# Editing a minibinder against a ChrR-like cupin domain

The surface covered by the binder centred on a strand near the N-terminus of the target, a ChrR-like cupin domain-containing protein from Brevibacillus. It also took in the loop leading into that strand, part of a neighbouring strand and the end of a helix. All structures and effects described here came from prediction rather than measurement, and real binding may differ.

Target sequence: MPGTYFKLLFCDLVSGNFTLLLKVDPNIKAAIHWHLHNTEAYIIEGGFYYEDGDDKGYAGYYTCESAGAIHEPFTAPEGVTMLAISHGPIGGYTDDGQLALMADARLHYLMARENGAVEFTTLVDYTHGSL

Starting binder, 71 residues: SFEEQVQEVEGAKNHEEFLEKLTEFMEDNGFSEEQIEEVISKLIKEHDEGFVLAFPQLFFRFIINKYLKKQ

Here is the predicted structure of the unmutated complex.
Amino acid sequence: MPGTYFKLLFCDLVSGNFTLLLKVDPNIKAAIHWHLHNTEAYIIEGGFYYEDGDDKGYAGYYTCESAGAIHEPFTAPEGVTMLAISHGPIGGYTDDGQLALMADARLHYLMARENGAVEFTTLVDYTHGSL
Amino acid sequence: SFEEQVQEVEGAKNHEEFLEKLTEFMEDNGFSEEQIEEVISKLIKEHDEGFVLAFPQLFFRFIINKYLKKQ
């Protein structure tokens, strides 16, 4: 069952940085996405790999998706759970290659809040009520 | 219509609304009770553990493709 799930641990509306506990279901090709800034990850459980290579991250590994990268990782048979630290927005692409969504820190906070999932979020907010 | 049903699910505002509309969609489109339970129980389990489904529309699109267009 192909799902991507997150817990929003830290969200800084001033810098645009956010930290997720990210869980992705087994044996899926993740949606094509674009990192506007570096996204660092520490793999807690499972792993992922890219189409043309060996495994690129297992439990205990650090990885970083560079700014400007566009890629389609595959999850291992056990899926993947990772601590992801994003230094900026992530763009989501449709199957036909159009940019469909720009997911920034604010959007992640609004999604988590709408789902009642912000009790464990550290929020930095100097926006003077712009939320 | 089928498109209206799709738009209803994709318009869900939160976890509870998504579950309700996805369940109705699956019932109206010939999913078995076992298929519905498998999908819905997974979403409930993840939410109970404090996880948010990141892209409900992509998840829904995978459900459509896996179960309705696999011929």

In the starting design, the loop after the binder's third helix lay along the target strand, with backbone hydrogen bonds from binder Val52 and Ala54 to target Phe6 and Thr4. Helix 3 formed salt bridges with target Lys23 and Asp25, helix 4 covered the target's first three residues, and the beginning of helix 2 met target Asn115. Each trial was made from the best design so far, called the baseline, and compared with it.

1. The first trial combined His15→Glu in helix 2 with Glu38→Phe in helix 3. His15 had rested against target Asn115 and hydrogen-bonded to it through the backbone, while Glu38 had only grazed target Met1. The design ranked about the same, and neither edit was kept. Glu15 preserved both contacts, as a backbone bond needs no particular side chain. Phe38 settled against Met1, but binder His47 lost its hydrogen bond to the Asn115 backbone, so gain and loss may have cancelled.

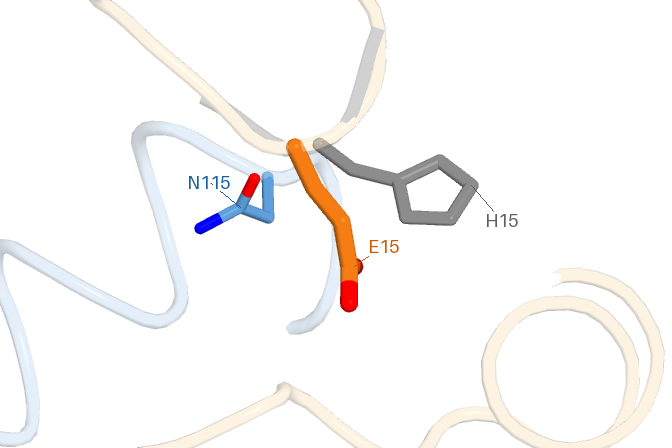
His15→Glu beside target Asn115, with the old side chain in gray, the new one in orange and the target in blue. Only one of the repeated predictions is pictured each time, with dashes for its possible hydrogen bonds; the description keeps to bonds found in a majority of the models.

2. Phe51→Tyr altered the loop residue that lay against target Tyr5, Phe6, Lys7, Leu21 and Lys23. The modelled interface improved, and this became the baseline. Tyr51 touched the same five residues, so the contacts did not explain the gain. Possibly a ring with a polar tip suited a site where hydrophobic groups were flanked by two lysines.

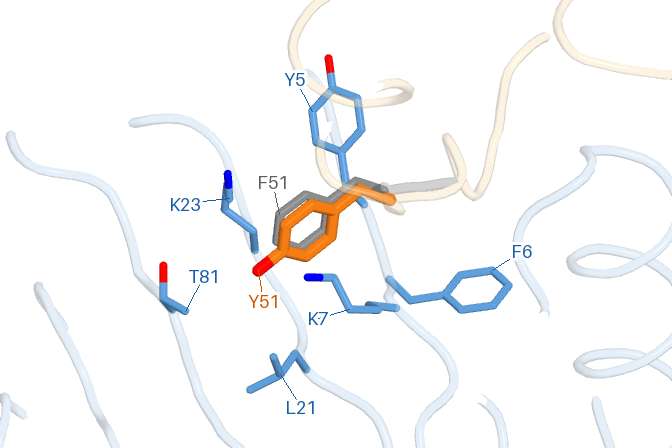
Phe51→Tyr among target Tyr5, Phe6, Lys7, Leu21 and Lys23.

3. His15→Tyr came with Glu46→Gln. His15 had made its backbone bond to target Asn115, and Glu46, in helix 3, had leaned on target Tyr5 and Lys23, forming a salt bridge with the lysine. Computed binding went down, and the baseline stood. Tyr15 scarcely reached Asn115, Gln46 stayed on Tyr5 but offered Lys23 only a hydrogen bond, and binder Lys42 came away from Tyr5. Either edit could have been responsible.

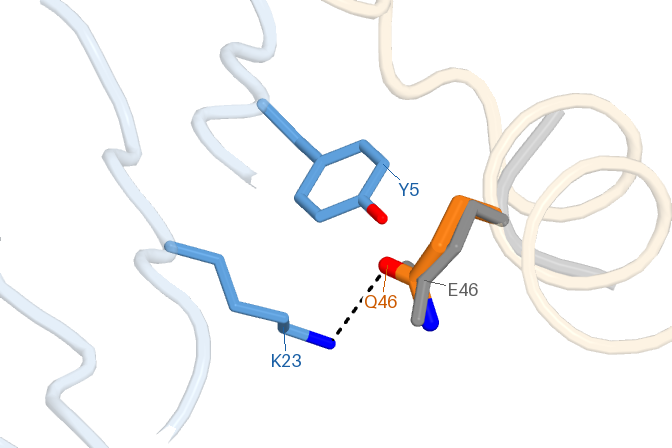
Glu46→Gln with target Tyr5 and Lys23.

4. Leu53→Tyr enlarged a loop residue that had sat against target Tyr5, and Phe59→Leu shrank a helix 4 residue that had covered target Pro2. The pair was predicted to weaken binding greatly and was dropped. The binder could no longer be placed reliably, leaving no new contacts to inspect. Crowding beside the strand and poorer cover of the target's N-terminus were both plausible causes.

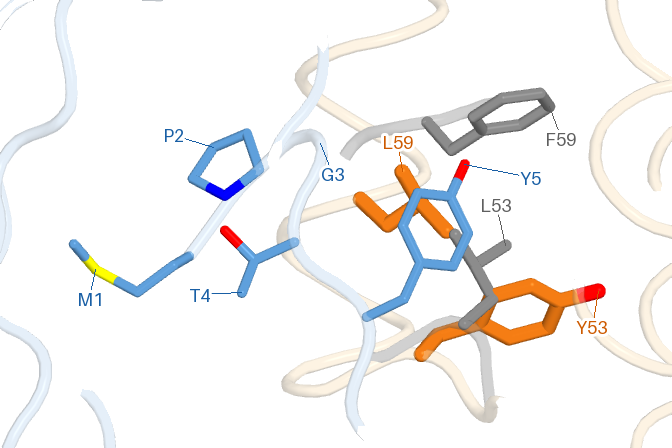
Leu53→Tyr and Phe59→Leu with target residues Met1 through Tyr5.

5. Tyr51→Ala cut back to a methyl group the side chain that had contacted target Tyr5, Phe6, Lys7, Leu21 and Lys23. This variant ranked far worse and was discarded. No dependable binding arrangement emerged. Because the edit was made alone, it suggested that the ring was an anchor, spanning target strands in a way that alanine could not.

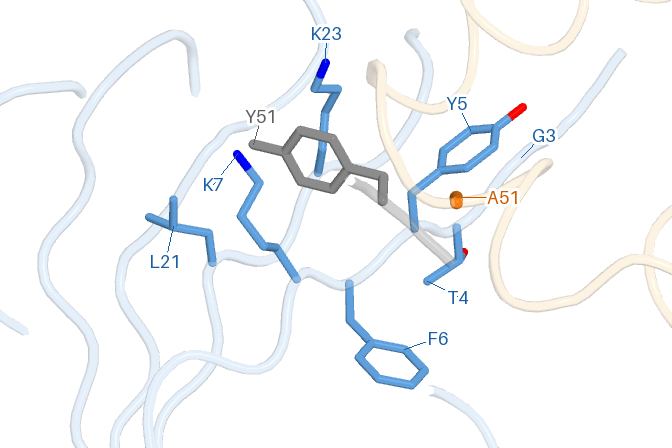
Tyr51→Ala, overlaid on the baseline pose, with target Tyr5, Phe6, Lys7, Leu21 and Lys23.

6. Next came Leu43→Met in helix 3 and Gly50→Ile in the loop. Both old residues had made only glancing contacts, Leu43 with target Tyr5 and Gly50 with target Phe6, Lys7 and Ala117. The modelled interface deteriorated severely, and both edits were left behind. The binder's position became uncertain. Glycine allows backbone angles that isoleucine resists, so the turn out of helix 3 may have been strained, although the methionine could also have contributed.

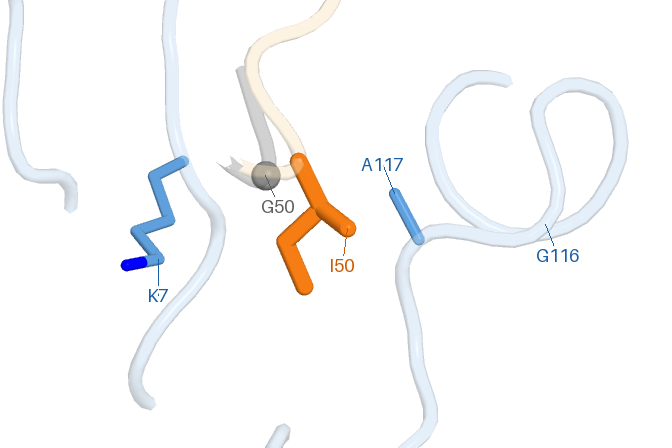
Gly50→Ile near target Lys7, Gly116 and Ala117.

7. Two helix 3 glutamates were changed, by Glu38→Asp and Glu49→Leu. Glu38 had lacked a consistent target partner, whereas Glu49 had made a backbone hydrogen bond to target Lys7 and a salt bridge with Lys23. Together the edits were expected to reduce affinity sharply, and they were not retained. The prediction gave no trustworthy placement. I would suspect Leu49, which put a hydrophobic group in place of an acid near two lysines, but it was never tested alone.

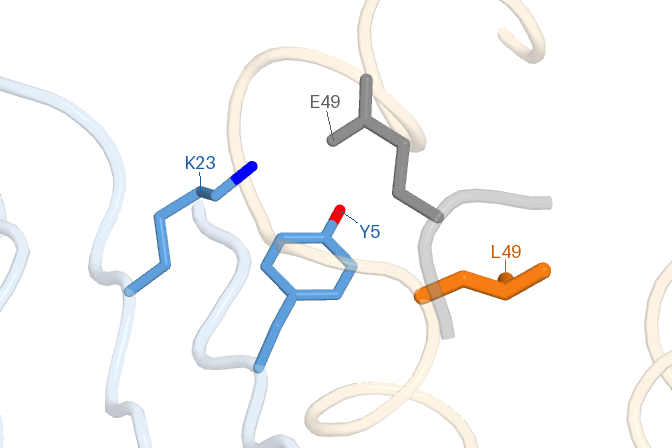
Glu49→Leu, overlaid on the baseline pose, with target Tyr5 and Lys23.

8. His15→Gln and Glu46→Leu replaced, respectively, the residue backbone-bonded to target Asn115 and the acid that had lain on target Tyr5 and paired with Lys23. Computed binding hardly moved, so the baseline stayed. Gln15 kept the bond and nestled against Asn115, while Leu46 contacted Tyr5 and Lys23. The salt bridges to Lys23 from binder positions 46 and 49 both disappeared, as did the contact of binder Phe59 with target Pro2. Those bridges therefore seemed dispensable here, perhaps because leucine's nonpolar contact or the closer fit of Gln15 compensated.

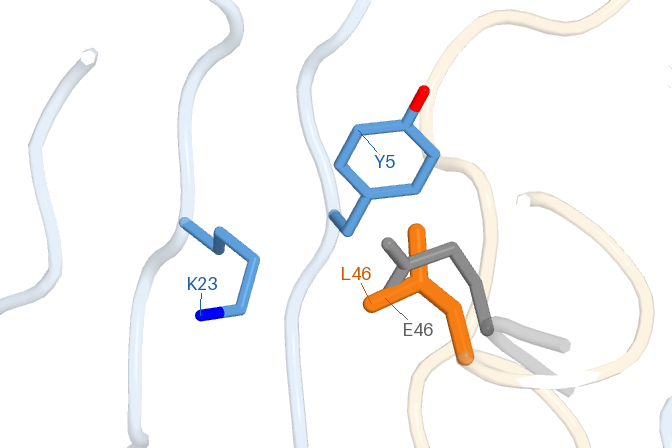
Glu46→Leu with target Tyr5 and Lys23.

9. Leu53→Ile swapped the loop leucine on target Tyr5 for its isomer. The design ranked worse, and leucine was retained. Ile53 still lay against Tyr5, so no lost contact accounted for the drop. Branching closer to the backbone may have fitted less well between the two binder residues that hydrogen-bonded to the strand.

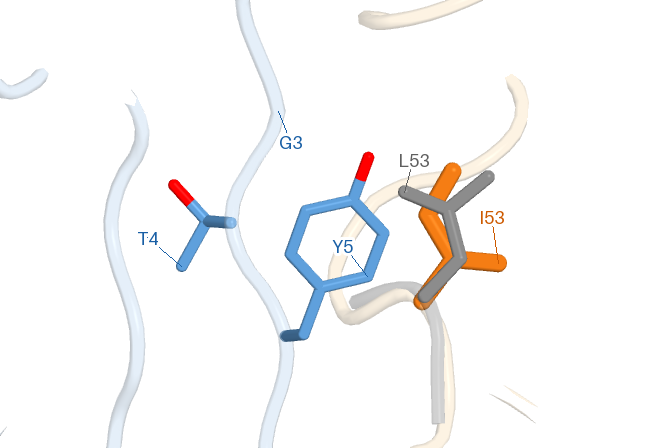
Leu53→Ile alongside target Gly3, Thr4 and Tyr5.

10. Lys13→Arg and Lys42→Arg both conserved a positive charge. Lys13, in the loop before helix 2, had brushed target Glu114, and Lys42, in helix 3, had contacted target Tyr5 and formed a salt bridge with Asp25. The pair was predicted to strengthen binding, and both edits entered the baseline. The arginines made the same contacts as the lysines. The flat guanidinium of Arg42 might have suited an aromatic ring and a carboxylate better, but the credit could not be assigned to one edit.

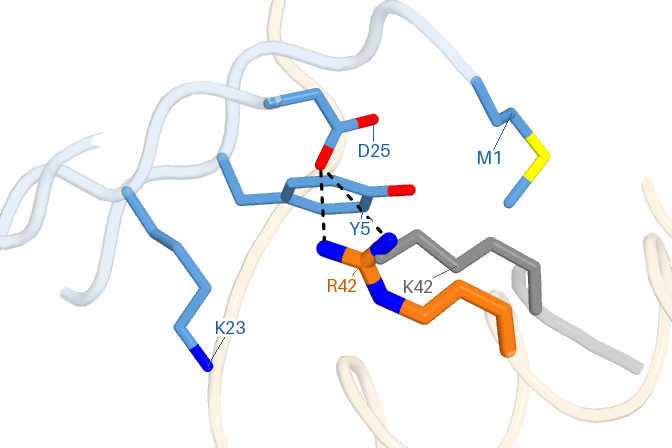
Lys42→Arg with target Met1, Tyr5, Lys23 and Asp25.

11. Leu53→Thr put a smaller, polar side chain where leucine had met target Tyr5. Computed binding went down steeply, and the edit was rejected. Thr53 only skimmed target Thr4, Tyr5 and Met111. Threonine branches like isoleucine but has less reach and less nonpolar surface, which probably explained the larger penalty.

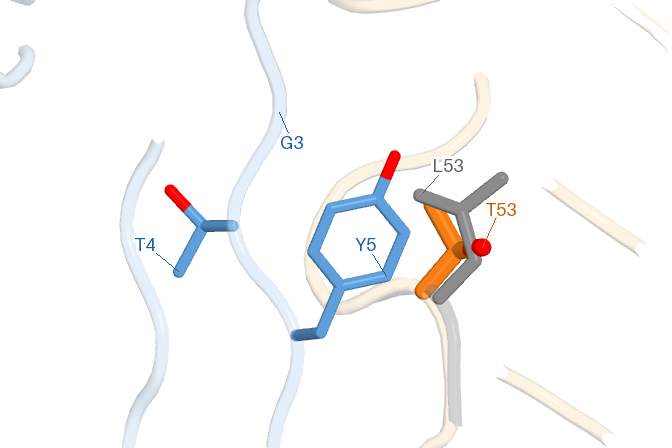
Leu53→Thr alongside target Gly3, Thr4 and Tyr5.

12. Leu43→Pro and Leu53→Val changed two leucines that both rested on target Tyr5 in the baseline. The variant ranked far worse and was set aside. Its position on the target could not be established. Proline tends to disrupt a helix and valine is shorter than leucine, so either could have undone the fit around Tyr5.

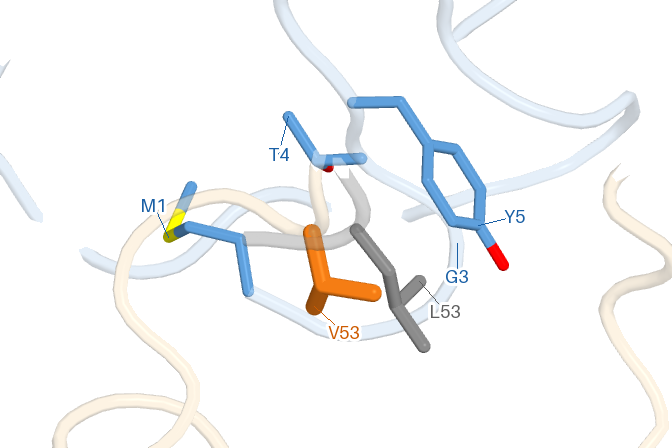
Leu53→Val with target Met1, Gly3, Thr4 and Tyr5.

13. Leu53→Pro was paired with Phe62→Arg in helix 4, at residues that had covered target Tyr5 and Pro2, respectively. The modelled interface deteriorated greatly, leaving the baseline unchanged. Pro53 still contacted Tyr5, but Arg62 barely reached Pro2, and binder Ala54 lost its contact with target Phe6. Proline may have distorted the loop, while a charged arginine was probably a poor substitute for an aromatic face against the Pro2 ring.

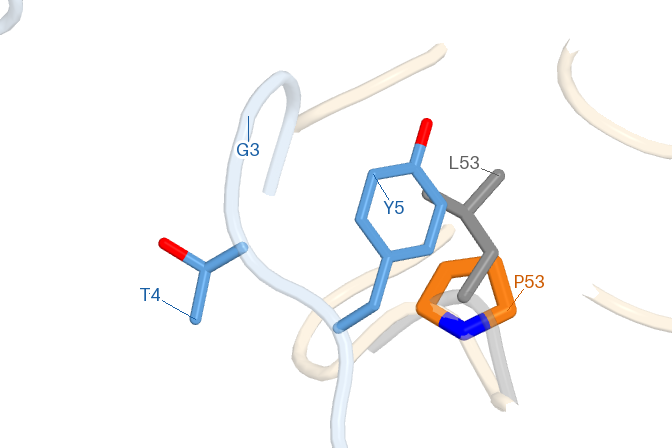
Leu53→Pro alongside target Gly3, Thr4 and Tyr5.

14. Glu16→Phe in helix 2 and Ile63→Leu in helix 4 involved residues that had made no lasting contact with the target. The combination was expected to enhance affinity and became the baseline. Leu63 now lay against target Met1, and Phe16 lightly touched target Asn115 and Gly116. Binder Asn14 also gained a hydrogen bond to target Glu114 and a contact with Asn115. Both edges of the interface appeared to fit more closely, though the share of each edit was unknown.

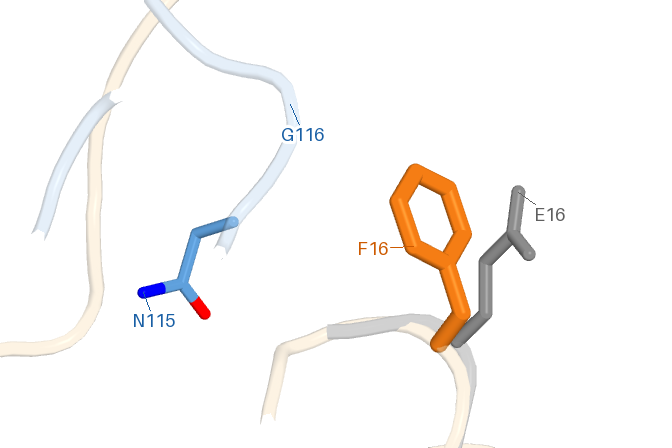
Glu16→Phe near target Asn115 and Gly116.

15. Arg13→Tyr accompanied Tyr51→Asp. Arg13 had grazed target Glu114, and Tyr51 had occupied the site formed by target Tyr5, Phe6, Lys7, Leu21 and Lys23. Computed binding fell a long way, and neither edit was adopted. Tyr13 remained marginal, while Asp51 formed salt bridges with both lysines but lost Phe6 and Leu21. The binder shifted, its Asn14 leaving target Glu114 and Asn115 as its loop reached target Leu101, Ala103 and Met111. Taken with the alanine variant, this suggested that complementary charge could not replace the ring.

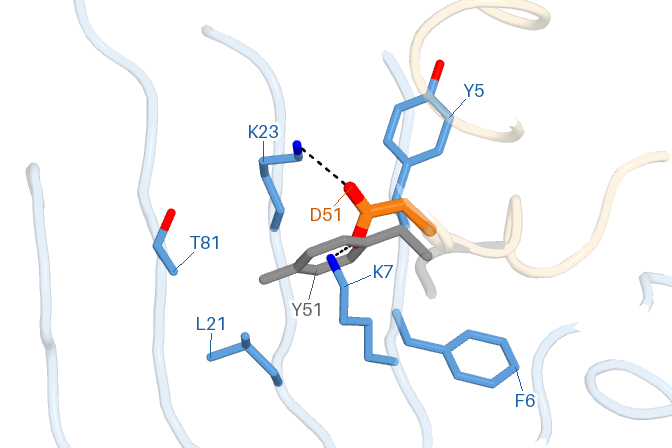
Tyr51→Asp among target Tyr5, Phe6, Lys7, Leu21 and Lys23.

16. Arg13→His and Lys66→Ile, the latter in helix 4, changed residues that had just brushed target Glu114 and Met1, respectively. Predicted affinity was essentially unchanged, and the baseline was kept. The new side chains touched the same partners just as lightly, presumably too far out on the rim to matter much.

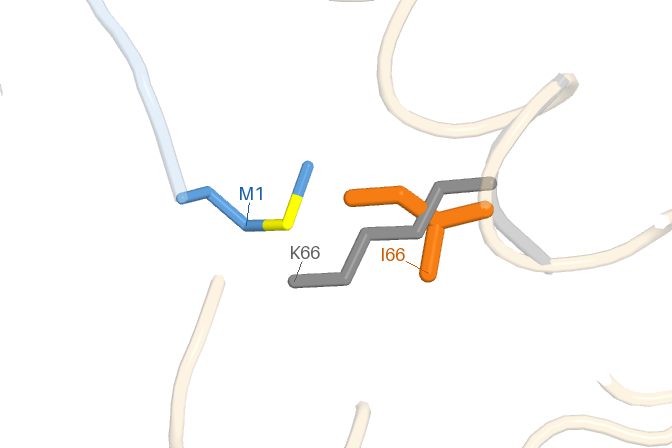
Lys66→Ile near target Met1.

The best design overall came from trial 14 and ranked far better than the start, with a confidently predicted interface. It carried Lys13→Arg, Glu16→Phe, Lys42→Arg, Phe51→Tyr and Ile63→Leu.

Final binder: SFEEQVQEVEGARNHFEFLEKLTEFMEDNGFSEEQIEEVISRLIKEHDEGYVLAFPQLFFRFLINKYLKKQ

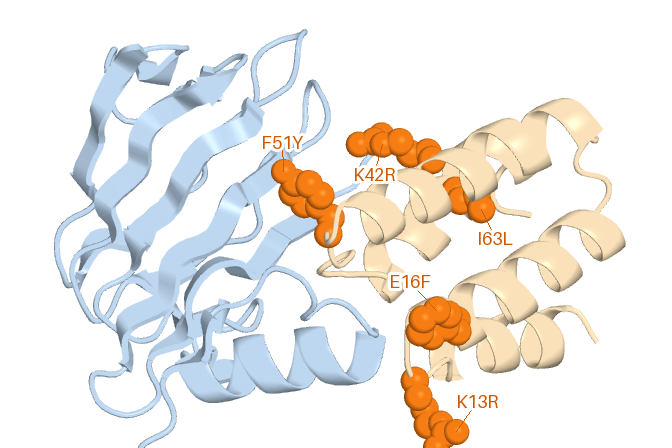
The whole final complex, with the target in pale blue, the binder in pale orange and the side chains that differ from the start as orange spheres.

Against this target, the predictions favored a binder whose loop ran along the N-terminal strand, held by backbone hydrogen bonds from positions 52 and 54. They favored an aromatic ring at binder position 51, tyrosine over phenylalanine, and leucine at 53 against target Tyr5, where even isoleucine fell short. Around that core, the preferred design placed arginine at 42 opposite target Asp25, phenylalanine at 16 near target Asn115, and hydrophobic helix 4 residues, including Leu63, over target Met1 and Pro2, although this evidence came from paired edits. Acids at 46 and 49 faced target Lys23, with leucine tolerated at 46 in one pairing, and positions 13, 15, 38 and 66 accepted some variety. The clearest things to avoid were removing the ring at 51 and putting a β-branched or small polar residue at 53. With less certainty, the predictions also argued against bulk at Gly50, leucine at 49, arginine at 62 and proline at 43 or 53.